A nanobody against a PemK-like, MazF-like toxin from Haloferacales

The surface this nanobody covers is a stretch of strand, neighbouring loops and a little helix on a PemK-like, MazF-like toxin from a Haloferacales type II toxin-antitoxin system. Every structure and binding effect described here is a computed prediction, and none is measured.

The target: MLLEQGAIIWAVDPFKDNGEGRPWLVIGNSEAPFHGEQYICLALTSKTYHDEALPLREDDYDDAPLSMQSHIMPWSVATIERKDIERYVTAVGRHPLEKALERLGRYIDIDD

The starting nanobody: EVQLVESGGGLVQAGGSLRLSCVASGITISDRAIAWYRQPPGNERDWVATIVGDMTFYADSVKGRFTVSRDNAKNTLYLQMNSLEPEDTATYYCWDNRSNIWGQGTLVTVSS

Folding the sequences together gives this model.
Amino acid sequence: MLLEQGAIIWAVDPFKDNGEGRPWLVIGNSEAPFHGEQYICLALTSKTYHDEALPLREDDYDDAPLSMQSHIMPWSVATIERKDIERYVTAVGRHPLEKALERLGRYIDIDD
Amino acid sequence: EVQLVESGGGLVQAGGSLRLSCVASGITISDRAIAWYRQPPGNERDWVATIVGDMTFYADSVKGRFTVSRDNAKNTLYLQMNSLEPEDTATYYCWDNRSNIWGQGTLVTVSS
């Protein structure tokens, strides 16, 4: 069984040069090229510093909730390689995933 | 009713090996994330290893020495512990991420 959409994983942050990991939300589906070897993800943060960040509520989780109040950053997209995943952490349900994808879609839609 | 029952703990000399078992009932372990944690005497519970799908993840302190696996036909999770050190002394728990249910634990004591 591969990691499903909505999985929350711990993996190295490719935008940091200190090698530290952070949590990522898997948003890529099974149609993506290299799915299972690479995962399209959004970063999570425990800091609240932008109105567009989406808070996760306890009932958003399908598995055990994160211990800290966390937010999805729907603009913070990365492709995470399977080999760089350090830990499976938890998962969110359909509703927060749909909300994150809708928000990302607004950012990458084609301008008129 | 979800139940997780650990067994296989005991007293072992440093450098030795043990295999722990976690028998699950009320869930199917092959379709979810199941983890091993440990609680050293007088300390907090620490993550050890997780299996989800065909992926396994390990804490840095046990990489190369411990192996998590499962037998789906027996609905049983295993932790093979090799090259044991006194610092591995702890009560070992299995944990079902989805139900957030813990087993009762099995004590491992590693003597020098």
């Amino acid at each position: 069984m591969l990691l499903e959409q909505g999985a929350i994983i711990w993996a190295v942050d490719p935008f940091k040069d200190n090698g530290e990991g952070r949590p990522w939300l898997v948003i890529g589906n099974s149609e993506a090229p290299f799915h299972g070897e690479q995962y399209i993800c959004l970063a999570l943060t425990s800091k609240t510093y932008h109105d567009e960040a989406l808070p996760l509520r306890e009932d958003d989780y399908d598995d055990a909730p994160l211990s800290m109040q966390s937010h999805i950053m729907p603009w913070s997209v990365a492709t995470i390689e399977r080999k760089d995943i350090e830990r499976y952490v938890t998962a969110v349900g359909r509703h927060p995933l749909e909300k994150a994808l809708e928000r990302l879609g607004r950012y990458i839609d084609i301008d008129d | 009713e979800v139940q997780l029952v650990e067994s296989g703990g005991g007293l072992v000399q440093a450098g030795g090996s043990l295999r722990l078992s976690c028998v699950a009932s009320g869930i199917t372990i092959s379709d979810r994330a199941i983890a091993w944690y440990r609680q050293p005497p007088g300390n907090e519970r620490d993550w050890v290893a997780t299996i989800v799908g065909d992926m396994t993840f390990y804490a840095d302190s046990v990489k190369g020495r411990f192996t998590v696996s499962r037998d789906n036909a027996k609905n049983t999770l295993y932790l093979q512990m090799n090259s044991l050190e006194p610092e591995d002394t702890a009560t070992y728990y299995c944990w079902d991420n989805r139900s957030n249910i813990w087993g009762q634990g099995t004590l491992v004591t590693v003597s020098s």

Numbering is sequential along each chain, with no antibody scheme. At the start, the nanobody's CDR2 lies across the target's Leu3, Arg82 and Ile85 through Tyr88, while CDR3 meets its Asp63, Ala64 and Val89. From the binder's framework, Tyr37 hydrogen bonds to the target's Arg87 and Trp47 rests against it. Each round makes substitutions in the nanobody and is compared with the template, the best design so far.

1. What does M55W do in CDR2, where Met55 lies against the target's Leu3 and Arg82? It is predicted to destabilize the complex severely, and the starting design remains the template. No reliable binding arrangement emerges. Methionine bends to fit its surroundings, and a rigid double ring may not settle among these neighbours.

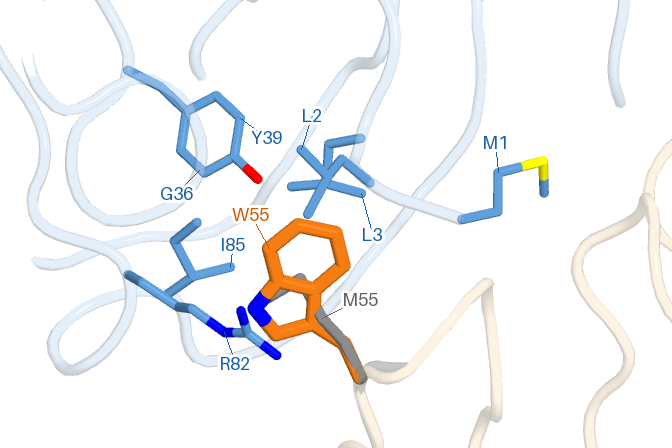
M55W, overlaid on the earlier design's pose, near Met1, Leu3, Tyr39 and Arg82, with the old side chain gray, the new one orange and target residues blue. Dashes in these pictures mark polar contacts in a single prediction; the description keeps to bonds found in a majority of the models.

2. Next door, Asp54 only grazes the target's Met1 and Arg82, so what comes of D54S? The calculation favors it, and Ser54 enters the template. Serine packs against Met1. A small neutral side chain may suit this spot better than a charge that, in this design, has no firm partner.

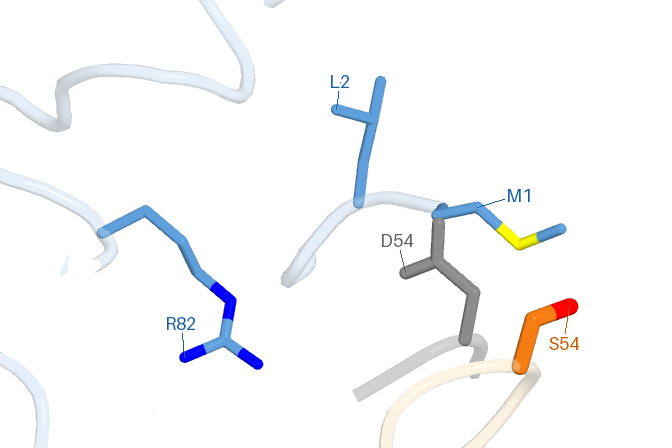
D54S beside the target's Met1, Leu2 and Arg82.

3. With Ser54 in place and Met55 still on the target's Leu3 and Arg82, how does M55W fare? It is strongly disfavored by the calculation and is dropped. Again the model cannot place the nanobody with confidence, so shrinking residue 54 is evidently not enough to accommodate the ring.

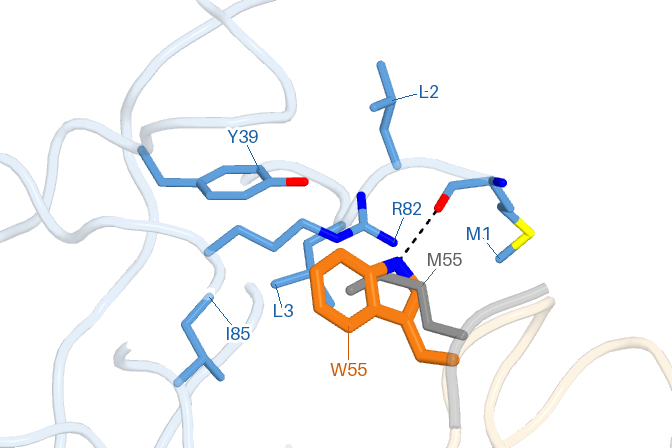
M55W near the target's Met1, Leu3, Tyr39, Arg82 and Ile85.

4. In CDR3, Arg98 forms a salt bridge with the target's Asp63; what is the effect of R98T? A large destabilization of the complex is predicted, and arginine stays. Threonine still hydrogen bonds to Asp63, but it is short and neutral. The likely lesson is that this acidic loop prefers a positive charge to a partner that is merely polar.

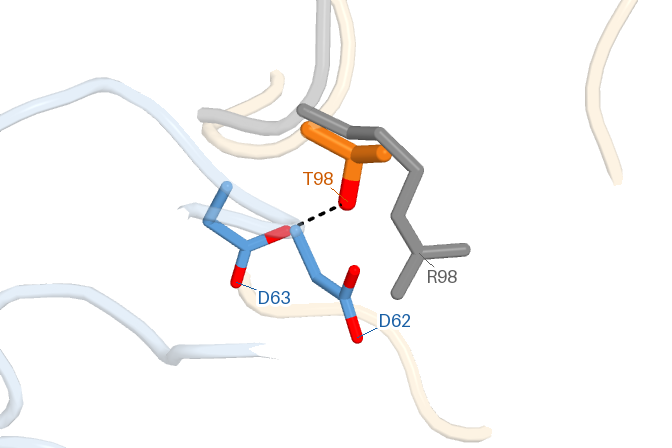
R98T beside the target's Asp62 and Asp63.

5. What about M55F, which puts a single ring where methionine touches the target's Leu3 and Arg82? The calculation disfavors it, though less sharply than tryptophan, and the template keeps Met55. Phenylalanine retains both partners and adds the target's Met1 and Leu2. Touching more residues need not mean fitting better, and the contacts do not explain the loss.

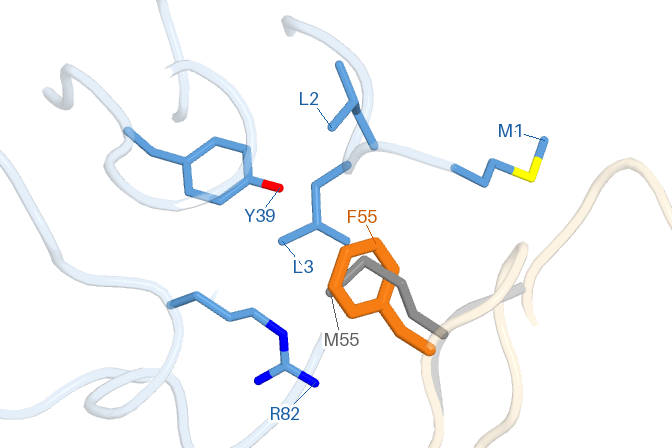
M55F among the target's Met1, Leu2, Leu3, Tyr39 and Arg82.

6. Val52 rests on the target's Tyr88, and Phe57 on its Arg82, Ile85, Arg87 and Tyr88; what happens when V52F+F57W enlarges both CDR2 residues? The pair is predicted to stabilize the complex and joins the template. Phe52 now spans the target's Met1 and Tyr88, while Trp57 covers Ile85 through Tyr88, gaining Glu86 and leaving Arg82. Broader aromatic packing probably helps, but neither substitution can be credited alone.

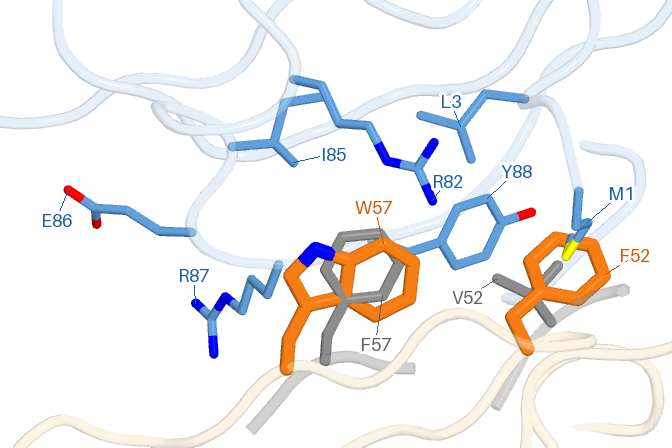
V52F+F57W with the target's Met1, Leu3, Arg82 and Ile85 through Tyr88.

7. Met55 now touches the target's Met1 and Leu3, and Trp57 its strand around Arg87; where does M55W+W57F lead? The result is heavily disfavored by the calculation, leaving the template as it is. No dependable pose is found. Apparently Phe52 and Ser54 do not provide a setting for Trp55, although the smaller ring at 57 may share the blame.

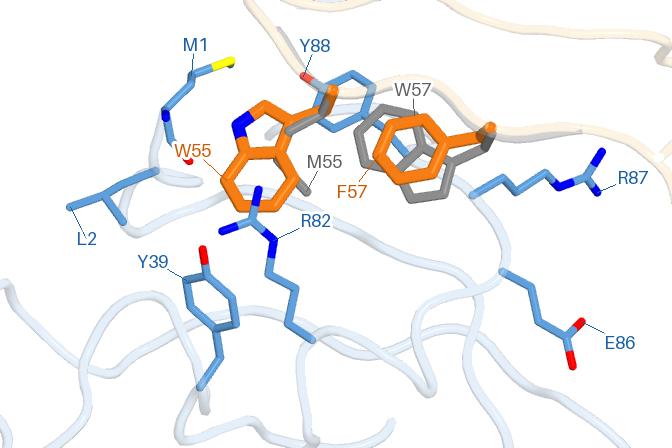
M55W+W57F, overlaid on the earlier pose, near the target's Met1, Tyr39, Arg82, Arg87 and Tyr88.

8. How does the interface respond to F52R+N100F, given that Phe52 packs on the target's Met1 and Tyr88, and CDR3's Asn100 on its Ala64? The complex is predicted to be greatly destabilized, and neither substitution is kept. The nanobody's placement becomes uncertain. A charge in a largely nonpolar spot could be responsible, as could a bulky ring against the target's loop.

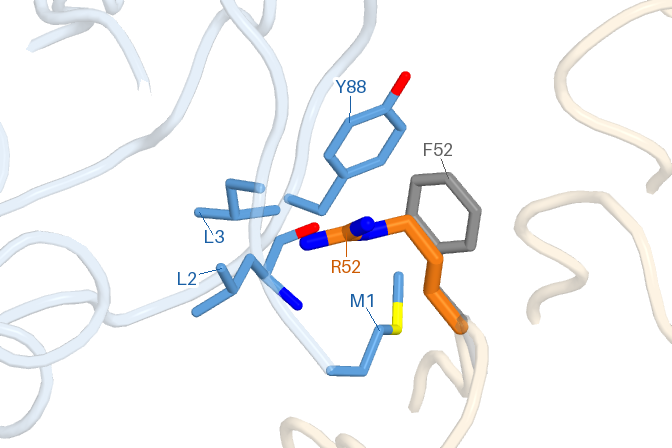
F52R, overlaid on the earlier pose, near the target's Met1, Leu3 and Tyr88.

9. Gly53 in CDR2 just brushes the target's Met1, and Asn100 sits on its Ala64; what follows from G53F+N100Y? The calculation strongly disfavors the pair, so both original residues remain. There is no trustworthy pose to inspect. Glycine may permit a turn that phenylalanine resists, and this round shares a ring at 100 with the previous one, but neither cause is isolated.

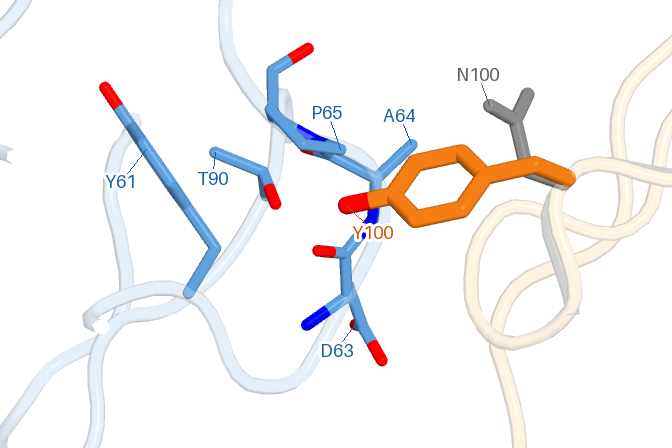
N100Y, overlaid on the earlier pose, near the target's Asp63, Ala64, Pro65 and Thr90.

10. What does F52V+S54E+W57F+S99N bring, when Phe52 and Trp57 flank the target's Tyr88, Ser54 skims its Met1, and CDR3's Ser99 has no lasting contact? It is predicted to destabilize the complex badly and is set aside. No clear docking results. Undoing round 6 probably costs packing, while the effects of Glu54 and Asn99 cannot be separated out.

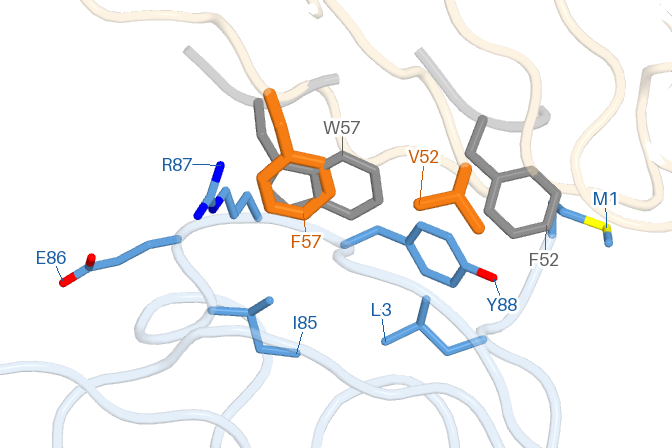
F52V and W57F near the target's Met1, Leu3 and Ile85 through Tyr88.

11. Ala33 in CDR1 and Phe52 both touch the target's Tyr88, with Phe52 also reaching its Met1, so how does A33I+F52D turn out? It is strongly disfavored by the calculation, and the template is unchanged. The model gives no credible pose. Aspartate would put a charge against nonpolar surface, and the branched isoleucine may crowd Tyr88; either might suffice.

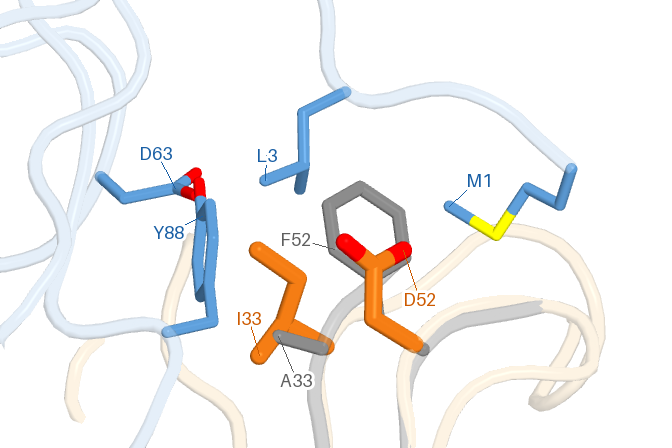
A33I+F52D, overlaid on the earlier pose, near the target's Met1, Leu3, Asp63 and Tyr88.

12. CDR3's Asn97 touches the target's Asp63 and hydrogen bonds to the backbone of its Ala64 and Val89; what if F52V+S54D+W57F+N97H changes it and restores the starting CDR2 around the target's Met1 and Tyr88? The predicted destabilization is large, and nothing is carried forward. Asp54 gains a backbone hydrogen bond with Met1 and a salt bridge with the target's Arg82, but Val52 and Met55 lose Met1. His97 reaches Tyr88 and still bonds to Val89, yet keeps only the backbone-to-backbone bond to Ala64, which Asn100 no longer touches. These losses plausibly outweigh the gains.

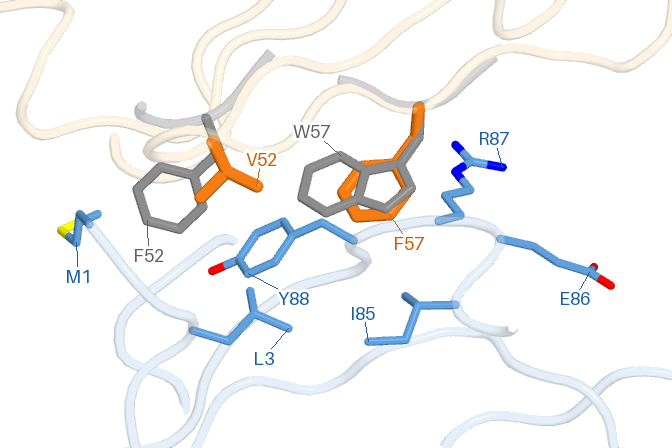
F52V and W57F with the target's Met1, Leu3 and Ile85 through Tyr88.

13. What of F52V+S54D+W57F+S99R, which resets the same CDR2 residues over the target's Met1 and strand, and replaces Ser99, which has no steady partner? The calculation disfavors it by a wide margin, so the template stands. No convincing pose appears. This is the starting nanobody with only Arg99 added, which suggests that even a position without contacts can matter, perhaps by shaping CDR3.

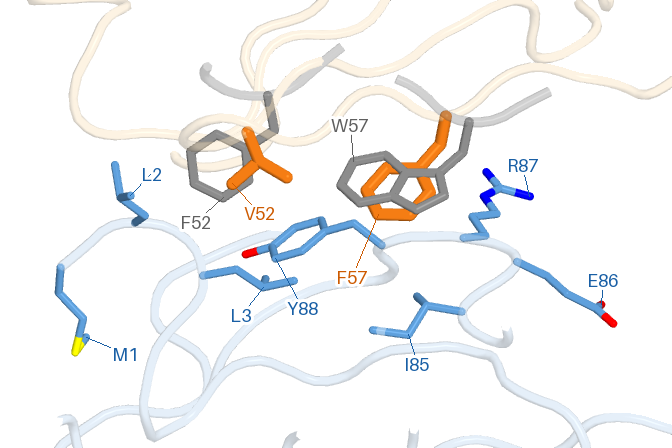
F52V and W57F near the target's Met1, Leu2, Leu3 and Ile85 through Tyr88.

14. Phe52, Ser54 and Met55 gather around the target's Met1, with Phe52 and Trp57 on its Tyr88; what does F52Y+S54D+M55W+W57F make of this cluster? It is predicted to stabilize the complex and becomes the template. Tyr52 packs on the target's Met1, Leu3 and Tyr88. Asp54 and Trp55 both hydrogen bond to the backbone of Met1, and Asp54 forms a salt bridge with Arg82. Trp55 also nestles against the target's Leu3, Tyr39, Arg82 and Ile85, while Phe57 maintains the strand contacts. This design differs from the variant in round 1 only by tyrosine instead of valine at 52, so Tyr52 appears to make Trp55 workable, perhaps by holding the target's N-terminus in place.

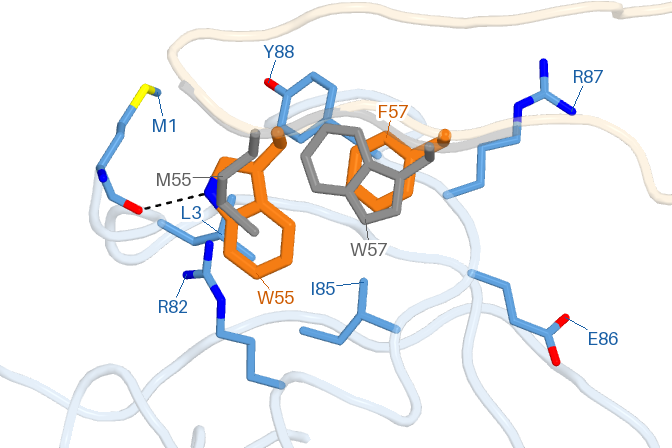
M55W and W57F with the target's Met1, Leu3, Arg82 and Ile85 through Tyr88.

15. How does Y52W+D54N+F57Q+R98S fare, replacing two rings on the target's Tyr88 and the residues that pair with its Arg82 and Asp63? The set is heavily disfavored by the calculation and is discarded. No pose is well supported. Both salt bridges become impossible and the ring at 57 is gone, all plausible costs, so Trp52 cannot be judged separately.

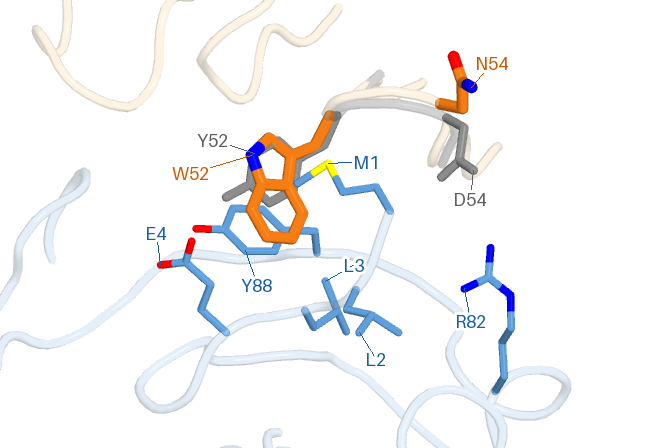
Y52W and D54N, overlaid on the earlier pose, near the target's Met1, Leu3, Arg82 and Tyr88.

16. Phe57 covers the target's Ile85 through Tyr88, and Asn97 bonds to the backbone of its Ala64 and Val89; what results from F57R+N97Y? Severe destabilization of the complex is predicted, and the template is retained. The binding geometry is left unresolved. Arg57 may be repelled by the target's Arg87, and tyrosine is probably too long to reproduce asparagine's hydrogen bonds.

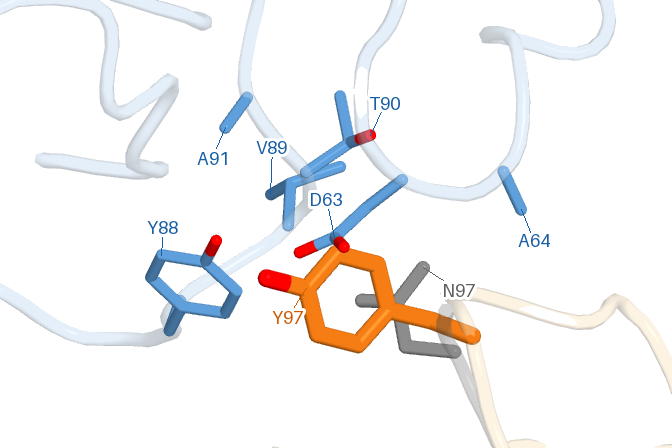
N97Y, overlaid on the earlier pose, near the target's Asp63, Ala64, Tyr88 and Val89.

The best design overall comes from round 14. It is favored far above the start by the calculation, with a confidently modelled interface, although its net change is only V52Y+M55W.

Its sequence: EVQLVESGGGLVQAGGSLRLSCVASGITISDRAIAWYRQPPGNERDWVATIYGDWTFYADSVKGRFTVSRDNAKNTLYLQMNSLEPEDTATYYCWDNRSNIWGQGTLVTVSS

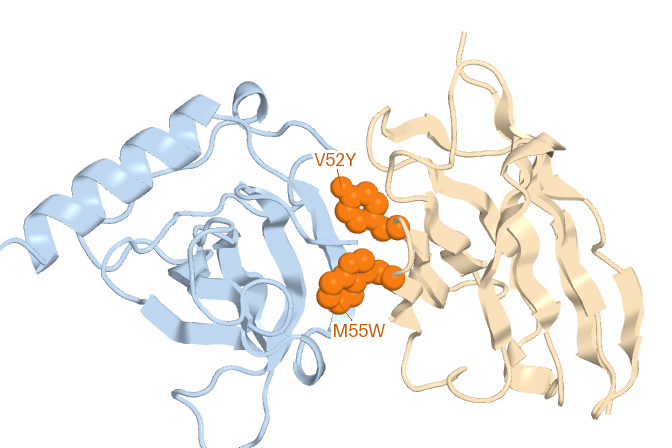
The whole final complex, with the target pale blue, the binder pale orange and the side chains that differ from the start as orange spheres.

What does this target want from a binder? The predictions favor an aromatic CDR2 over the target's N-terminus and strand: tyrosine at 52 linking Met1, Leu3 and Tyr88, tryptophan at 55 reaching Tyr39 and Ile85, and phenylalanine or tryptophan at 57 along Ile85 through Tyr88. Trp55 is favored only in the design that has Tyr52. Position 54 also depends on context, with serine preferred in the starting loop and aspartate pairing with the target's Arg82 in the final one.

In CDR3, the favored designs keep Arg98 opposite the target's Asp63 and Asn97 against the backbone of its Ala64 and Val89. The binder's Ala33, Tyr37, Trp47, Trp95 and Asn100 complete the interface. The clearest things to avoid are losing the charge at 98 and placing a ring at 55 without suitable neighbours. Charges at 52, non-aromatic residues at 57 and added bulk at 33, 53, 97, 99 or 100 are also disfavored, though only in combinations that leave the individual causes uncertain.